# Shaping a nanobody against a Micromonospora HEAT repeat-containing protein

A tryptophan in a loop just beyond a helix is the landmark of this site on the target, a HEAT repeat-containing protein from Micromonospora. The binder, a 115-residue nanobody, surrounds it with residues from its framework and all three CDR loops.

Target sequence: MQDPDPGLLATITAASSPRWSDRAKAGHDLARRAERDDIAELLLRLLLDEHDTAVTDATSHALLQRDDTHGVRLIAQAVAGANDEQLDHLYAALGQHLLPDGPTDRFITLCSQLIQDPNPTVRNGTQRLLTWIKPWAPSA

Starting binder: QLQLVESGGGLVQAGGSMRLSCAASRNSSNDFMGWHRQAPGKQRELVAKIFKGYIGYADSVKGRFTISRDNTKNTVYLQMNSLKVEDTAVYYCAASDRYEGEVYWGQGTQVTVSS

Predicted starting complex, target first:
Amino acid sequence: MQDPDPGLLATITAASSPRWSDRAKAGHDLARRAERDDIAELLLRLLLDEHDTAVTDATSHALLQRDDTHGVRLIAQAVAGANDEQLDHLYAALGQHLLPDGPTDRFITLCSQLIQDPNPTVRNGTQRLLTWIKPWAPSA
Amino acid sequence: QLQLVESGGGLVQAGGSMRLSCAASRNSSNDFMGWHRQAPGKQRELVAKIFKGYIGYADSVKGRFTISRDNTKNTVYLQMNSLKVEDTAVYYCAASDRYEGEVYWGQGTQVTVSS
Repeated sequence: MQDPDPGLLATITAASSPRWSDRAKAGHDLARRAERDDIAELLLRLLLDEHDTAVTDATSHALLQRDDTHGVRLIAQAVAGANDEQLDHLYAALGQHLLPDGPTDRFITLCSQLIQDPNPTVRNGTQRLLTWIKPWAPSA
Repeated sequence: QLQLVESGGGLVQAGGSMRLSCAASRNSSNDFMGWHRQAPGKQRELVAKIFKGYIGYADSVKGRFTISRDNTKNTVYLQMNSLKVEDTAVYYCAASDRYEGEVYWGQGTQVTVSS
């Protein structure tokens, strides 16, 4: 087995730091590896950070910048499990990402790939995202 | 839960101006809000949207309509200038509620532009 990237190990360690700024940076940096299941689990915890929604902000922004199903899948899971303060931050990140010239049609396309995901939490969160964004999509 | 009340509609001559208002029953500053319209015999269409300071318009109204928000009053406005007969429609305020993942609609206000 290849050795883990030493920078990756340091970033994974930072994801559990008592300092919110270290956890926020970890969320930002780990987002590019969201297709790995172990990293995806860490990213979900950072999206739902117990102590500081600044961690939620950094992690969600980075995941949305991926513009793929791995990022959106995690956002959908987070929306389904978030408390009210976390929801405020997640939807603010989504709105900022998608407006005014953002990739709304692509986002809807990515959500459409997730509505039959085997995980019911992903399906639930994806449906909430689609309901939330569809009225604001540009007309064809 | 979220209630939206439109006001400001009525009859106006072509070339005239009109302002619509939409008051939300609670803080909506982090919600998508905006306006749709439905002309007789047509499907409802997006007119303008706002999220915080980010704004979008339908091509047919760009340069003539301006959406704005006053967060202290939980109110969204649509300033409509250079009105045309084809702007005649029922105008609906809409908001996407982040807490429930629901879309809420006002009852609509009629705008009639006479030639």

All structures and effects on binding are computed with a model, not measured. Numbering runs sequentially along each chain and follows no antibody scheme.

The tryptophan is target W136, initially contacted by binder F32, H36, L46, K49, A94 and S96. Each variant is compared with the parent sequence, meaning the best design up to that point.

## CDR2 and the surface around target L99

The F51→M variant is predicted to bind about as strongly as the parent sequence. Binder F51 lies against target A92, G95 and L99. Methionine keeps G95 and L99 but loses A92, while binder Y54 slips off target P100. A flexible hydrophobic chain seems an adequate substitute for the ring on this helix, but F51 stays.

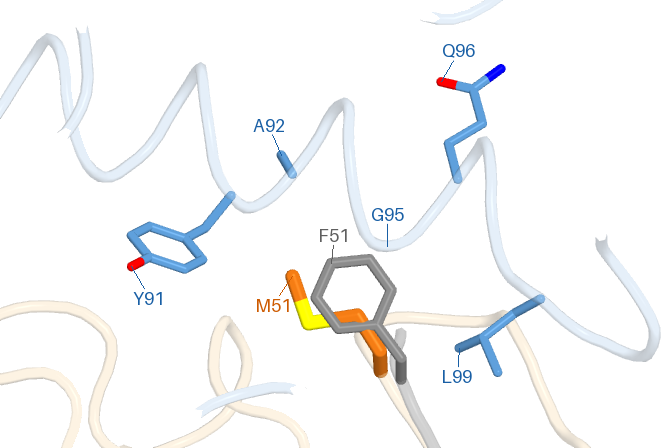
F51→M beside target A92, G95 and L99, with the old side chain gray, the new one orange and target residues blue. These views use one predicted model apiece and draw its polar contacts as dashes; the discussion ignores those that don't recur across predictions.

F51→L + I55→T in CDR2 has a neutral influence on modelled binding. Like methionine, leucine holds target G95 and L99 and gives up A92. Binder position 55 only grazes target P100 with either side chain, which may be why a polar threonine is tolerated. Neither mutation is kept.

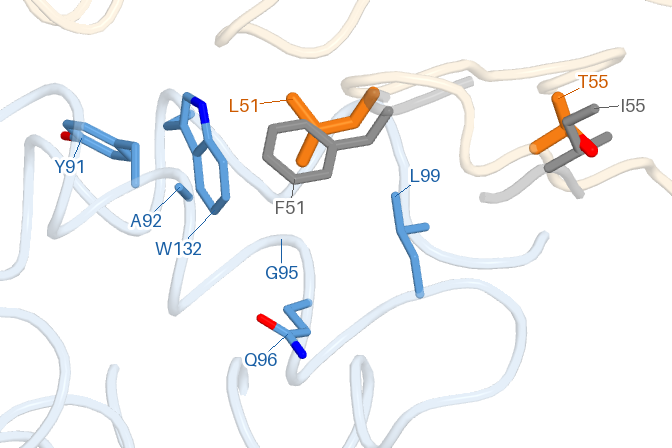
F51→L + I55→T with target Y91, A92, G95 and L99.

With Y54→V, predicted affinity holds. Binder Y54 spans target L99 and P100, whereas the shorter valine reaches only L99. The proline contact therefore appears dispensable, and the parent sequence is unchanged.

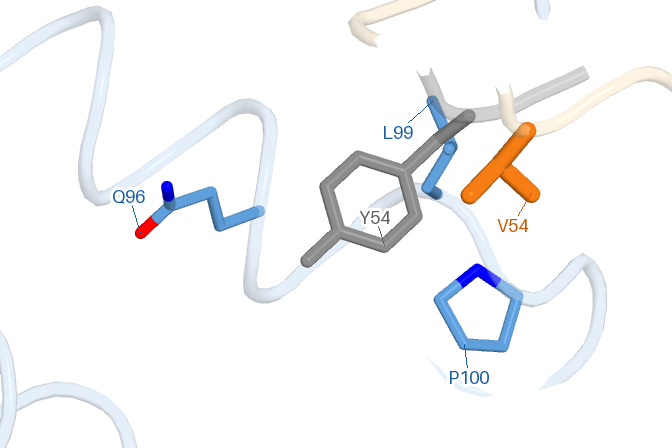
Y54→V near target Q96, L99 and P100.

## CDR1 and CDR3 at the target tryptophans

The modelled interaction of the A95→V variant keeps roughly the strength of the parent sequence. At this CDR3 position, alanine and valine both merely brush target W136, so the added methyl groups seem to find little to bury. The binder retains A95.

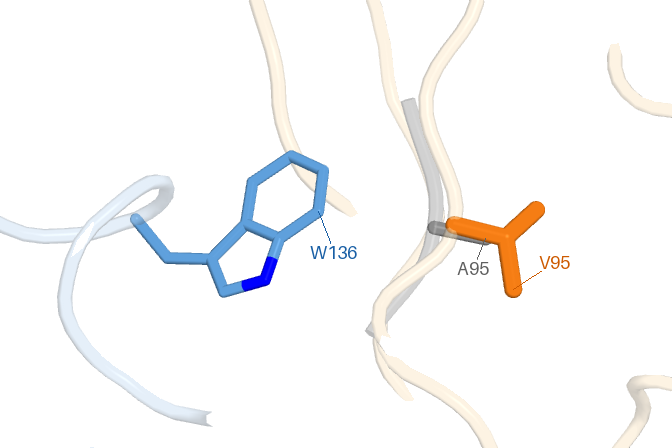
A95→V next to target W136.

F32→L in CDR1 strongly favors predicted binding. The phenylalanine contacts target G95, L99, W132, I133 and W136, while leucine keeps only L99, W132 and W136. Shedding contacts does not itself explain the gain. One inference is that a smaller, branched side chain fits more comfortably against the bulky tryptophans while keeping the patch nonpolar. This variant becomes the parent sequence.

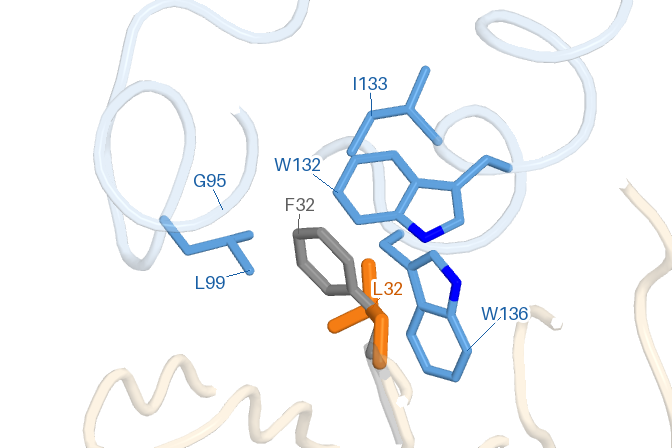
F32→L among target G95, L99, W132, I133 and W136.

As a result of L32→F + S96→L, computed affinity falls sharply. In the parent sequence, binder S96 in CDR3 hydrogen-bonds to target W136 and the backbone of W132, the same tryptophans that binder L32 touches. The variant cannot be placed reliably on the target, so its contacts are unknown. A leucine side chain cannot make serine's bonds, but restoring F32 already reverses a large gain, which leaves the cost of S96→L unclear. Both mutations are dropped.

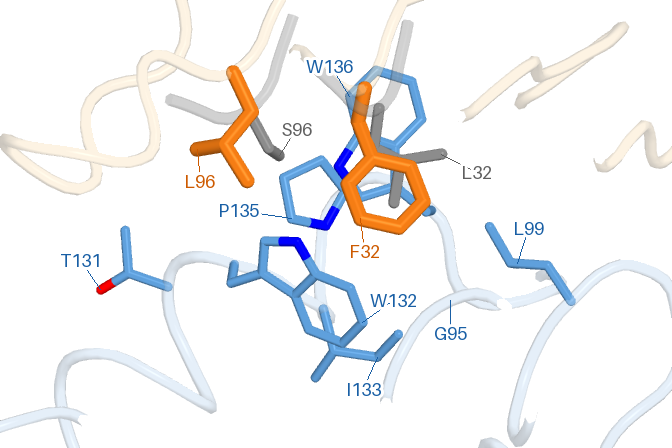
L32→F + S96→L with target L99, W132, P135 and W136.

## CDR2 and CDR3 along the target helices

The Y54→F variant is expected to interact about as strongly as the parent sequence. Binder Y54 now rests on target Q96, L99 and P100, and phenylalanine exchanges P100 for G95. The hydroxyl appears to add little, though without a gain from removing it, Y54 remains.

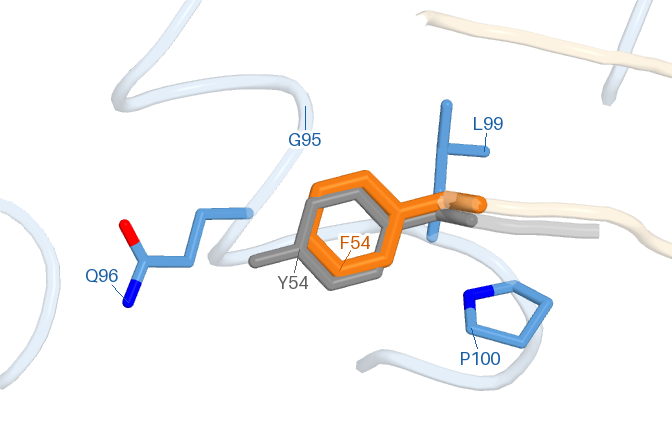
Y54→F against target G95, Q96, L99 and P100.

Y99→R in CDR3 is neutral for predicted binding. The tyrosine touches target D84, hydrogen-bonds to D88 and makes a backbone hydrogen bond with R128, whereas arginine only skims D84 and R128. Elsewhere, binder K52 gains a salt bridge to target D88, binder R98 reaches target L87, and binder F51 loses target A92 and L99. These shifts may offset one another. The mutation is not adopted.

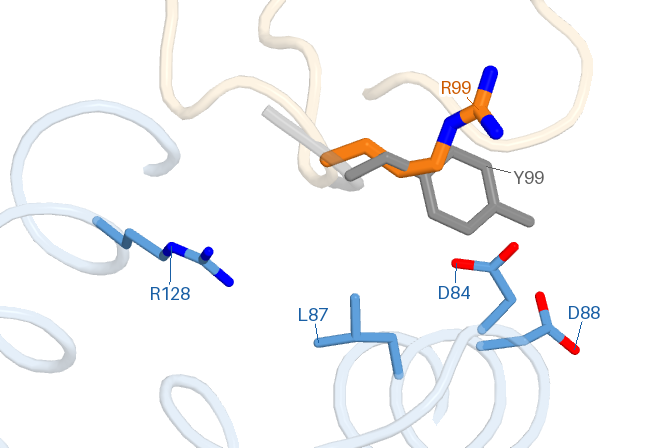
Y99→R near target D84, D88 and R128.

As a result of K52→Y + G101→N, predicted affinity increases. In CDR2, tyrosine settles onto target A92, which lysine hardly reaches. In CDR3, asparagine lies against target R128 and T131, where glycine has only a faint contact with T131. Binder R98 also gains target L87, while binder F51 leaves target A92 and binder Y99 loses its backbone hydrogen bond with target R128.

A ring can cover alanine's small nonpolar surface, and an amide suits polar neighbors. Either could account for the gain, since neither mutation is tested alone. Both enter the parent sequence.

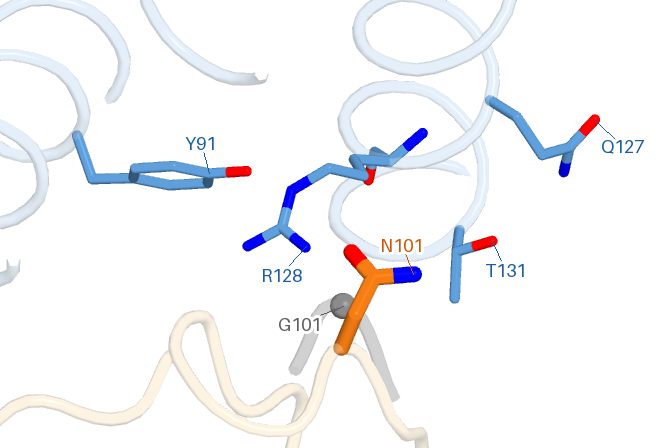
G101→N with target Y91, Q127, R128 and T131.

## The target surface from W136 to P100

The modelled interaction of the S96→G variant loses strength against the parent sequence. Serine sits against target W132 and hydrogen-bonds to its backbone and to W136. Glycine retains just a marginal contact with W136. Losing the small polar anchor is the likely cause, perhaps along with a looser CDR3, and S96 stays.

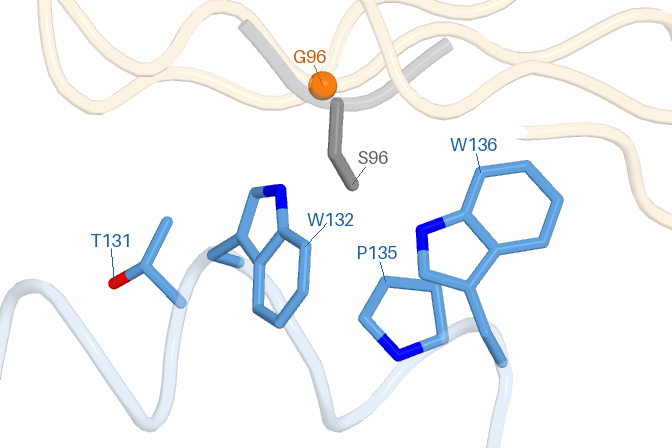
S96→G beside target W132, P135 and W136.

L32→F + N101→A disfavors computed binding. In this parent sequence, binder L32 contacts target W132 and W136, and phenylalanine adds L99. Alanine preserves asparagine's contacts with target R128 and T131, but binder Y99 loses its hydrogen bond to target D88 and binder V103 leaves target T131. The decline agrees with the earlier preference for leucine at position 32, although the alanine may contribute. Neither mutation is carried forward.

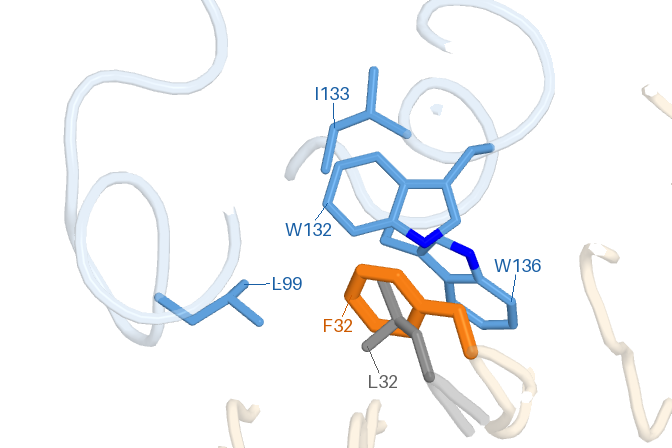
L32→F among target L99, W132, I133 and W136.

With G56→L in CDR2, expected affinity decreases. Leucine presses on target P100, which glycine scarcely meets. Binder F51 regains target A92, while framework H36 loses its packing against target P135. The added bulk may nudge the binder out of its preferred seating, though the contacts do not settle the cause. The binder keeps G56.

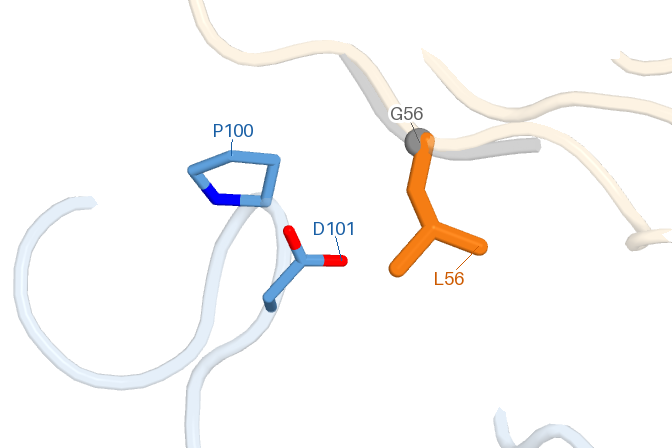
G56→L next to target P100 and D101.

## CDR3 at target D88 and Y91

The predicted interaction of the R98→Y variant gains strength over the parent sequence. Arginine lies along target L87, D88 and Y91, with a salt bridge to D88 and a backbone hydrogen bond with R128. Tyrosine keeps the packing and backbone bond, replaces the salt bridge with a hydrogen bond, and also reaches target W132.

Its ring plausibly suits this largely aromatic patch while its hydroxyl can satisfy the aspartate. More distant changes may matter too: framework K62 gains a salt bridge to target D101, while packing is lost between binder H36 and target P135 and between binder F51 and target L99. Y98 joins the parent sequence.

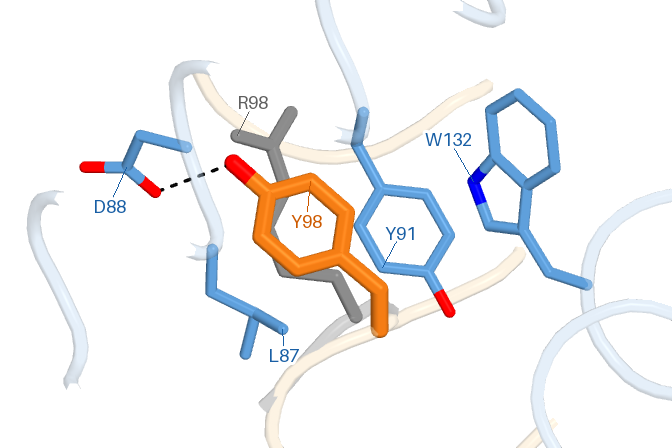
R98→Y with target L87, D88, Y91 and W132.

## CDR1 facing target W136

G34→F in CDR1 strongly disfavors modelled binding. Glycine lies at the very edge of contact with target W136, and phenylalanine meets P135 instead. Binder H36 loses its packing on target W136, binder K49 loses its hydrogen bond to that residue's backbone, and binder Y52 leaves target A92. Glycine probably leaves room that the target loop needs, and it is retained.

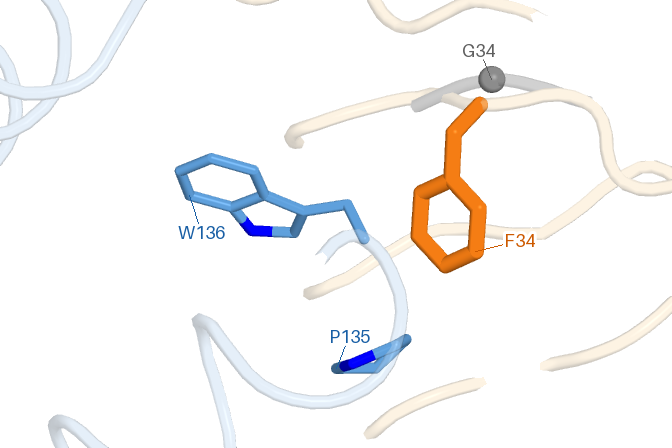
G34→F beside target P135 and W136.

As a result of L32→E, predicted affinity drops steeply. Leucine nestles against target L99, W132 and W136, but the glutamate variant yields no dependable bound structure. The likely reason is the cost of burying a charge among nonpolar side chains. L32 stays.

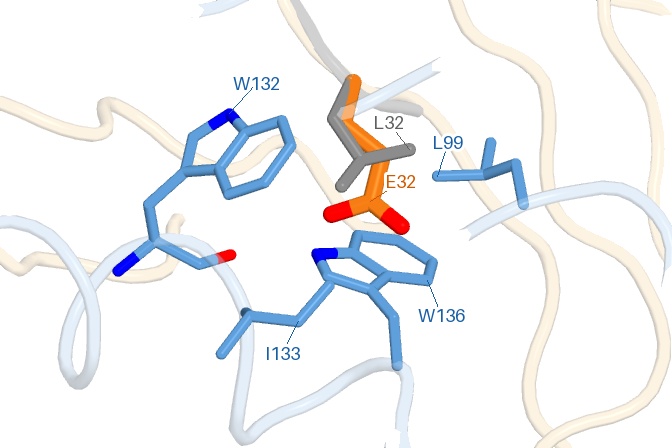
L32→E laid onto the pose of the parent sequence, with target L99, W132, I133 and W136.

## The whole interface

The best design carries F32→L + K52→Y + R98→Y + G101→N. It is predicted to bind far better than the starting binder, and its interface is modelled with confidence.

Final binder: QLQLVESGGGLVQAGGSMRLSCAASRNSSNDLMGWHRQAPGKQRELVAKIFYGYIGYADSVKGRFTISRDNTKNTVYLQMNSLKVEDTAVYYCAASDYYENEVYWGQGTQVTVSS

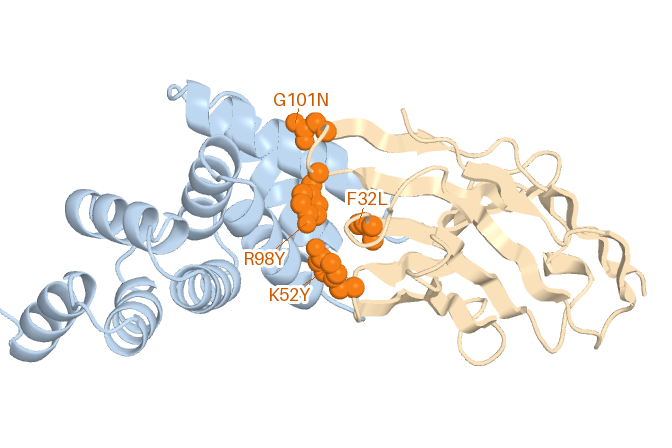
The final complex, with the target pale blue, the binder pale orange and side chains that differ from the start as orange spheres.

The predictions favor a close but uncrowded fit around target W132 and W136. In the binder, that means leucine at 32, a small hydrogen-bonding serine at 96 and room left by glycine at 34, with H36 and K49 bonding to the target loop's backbone. Along the helices, they favor a tyrosine at binder position 98 that links target D88 with the aromatic patch, and Y52 with N101 as a pair.

Binder positions 51 and 54 accept the other hydrophobic side chains tried, and 55, 95 and 99 each tolerate the substitution tested. The changes to avoid, by these predictions, are phenylalanine or a negative charge at 32, loss of the serine at 96, and bulky replacements for the glycines at 34 and 56.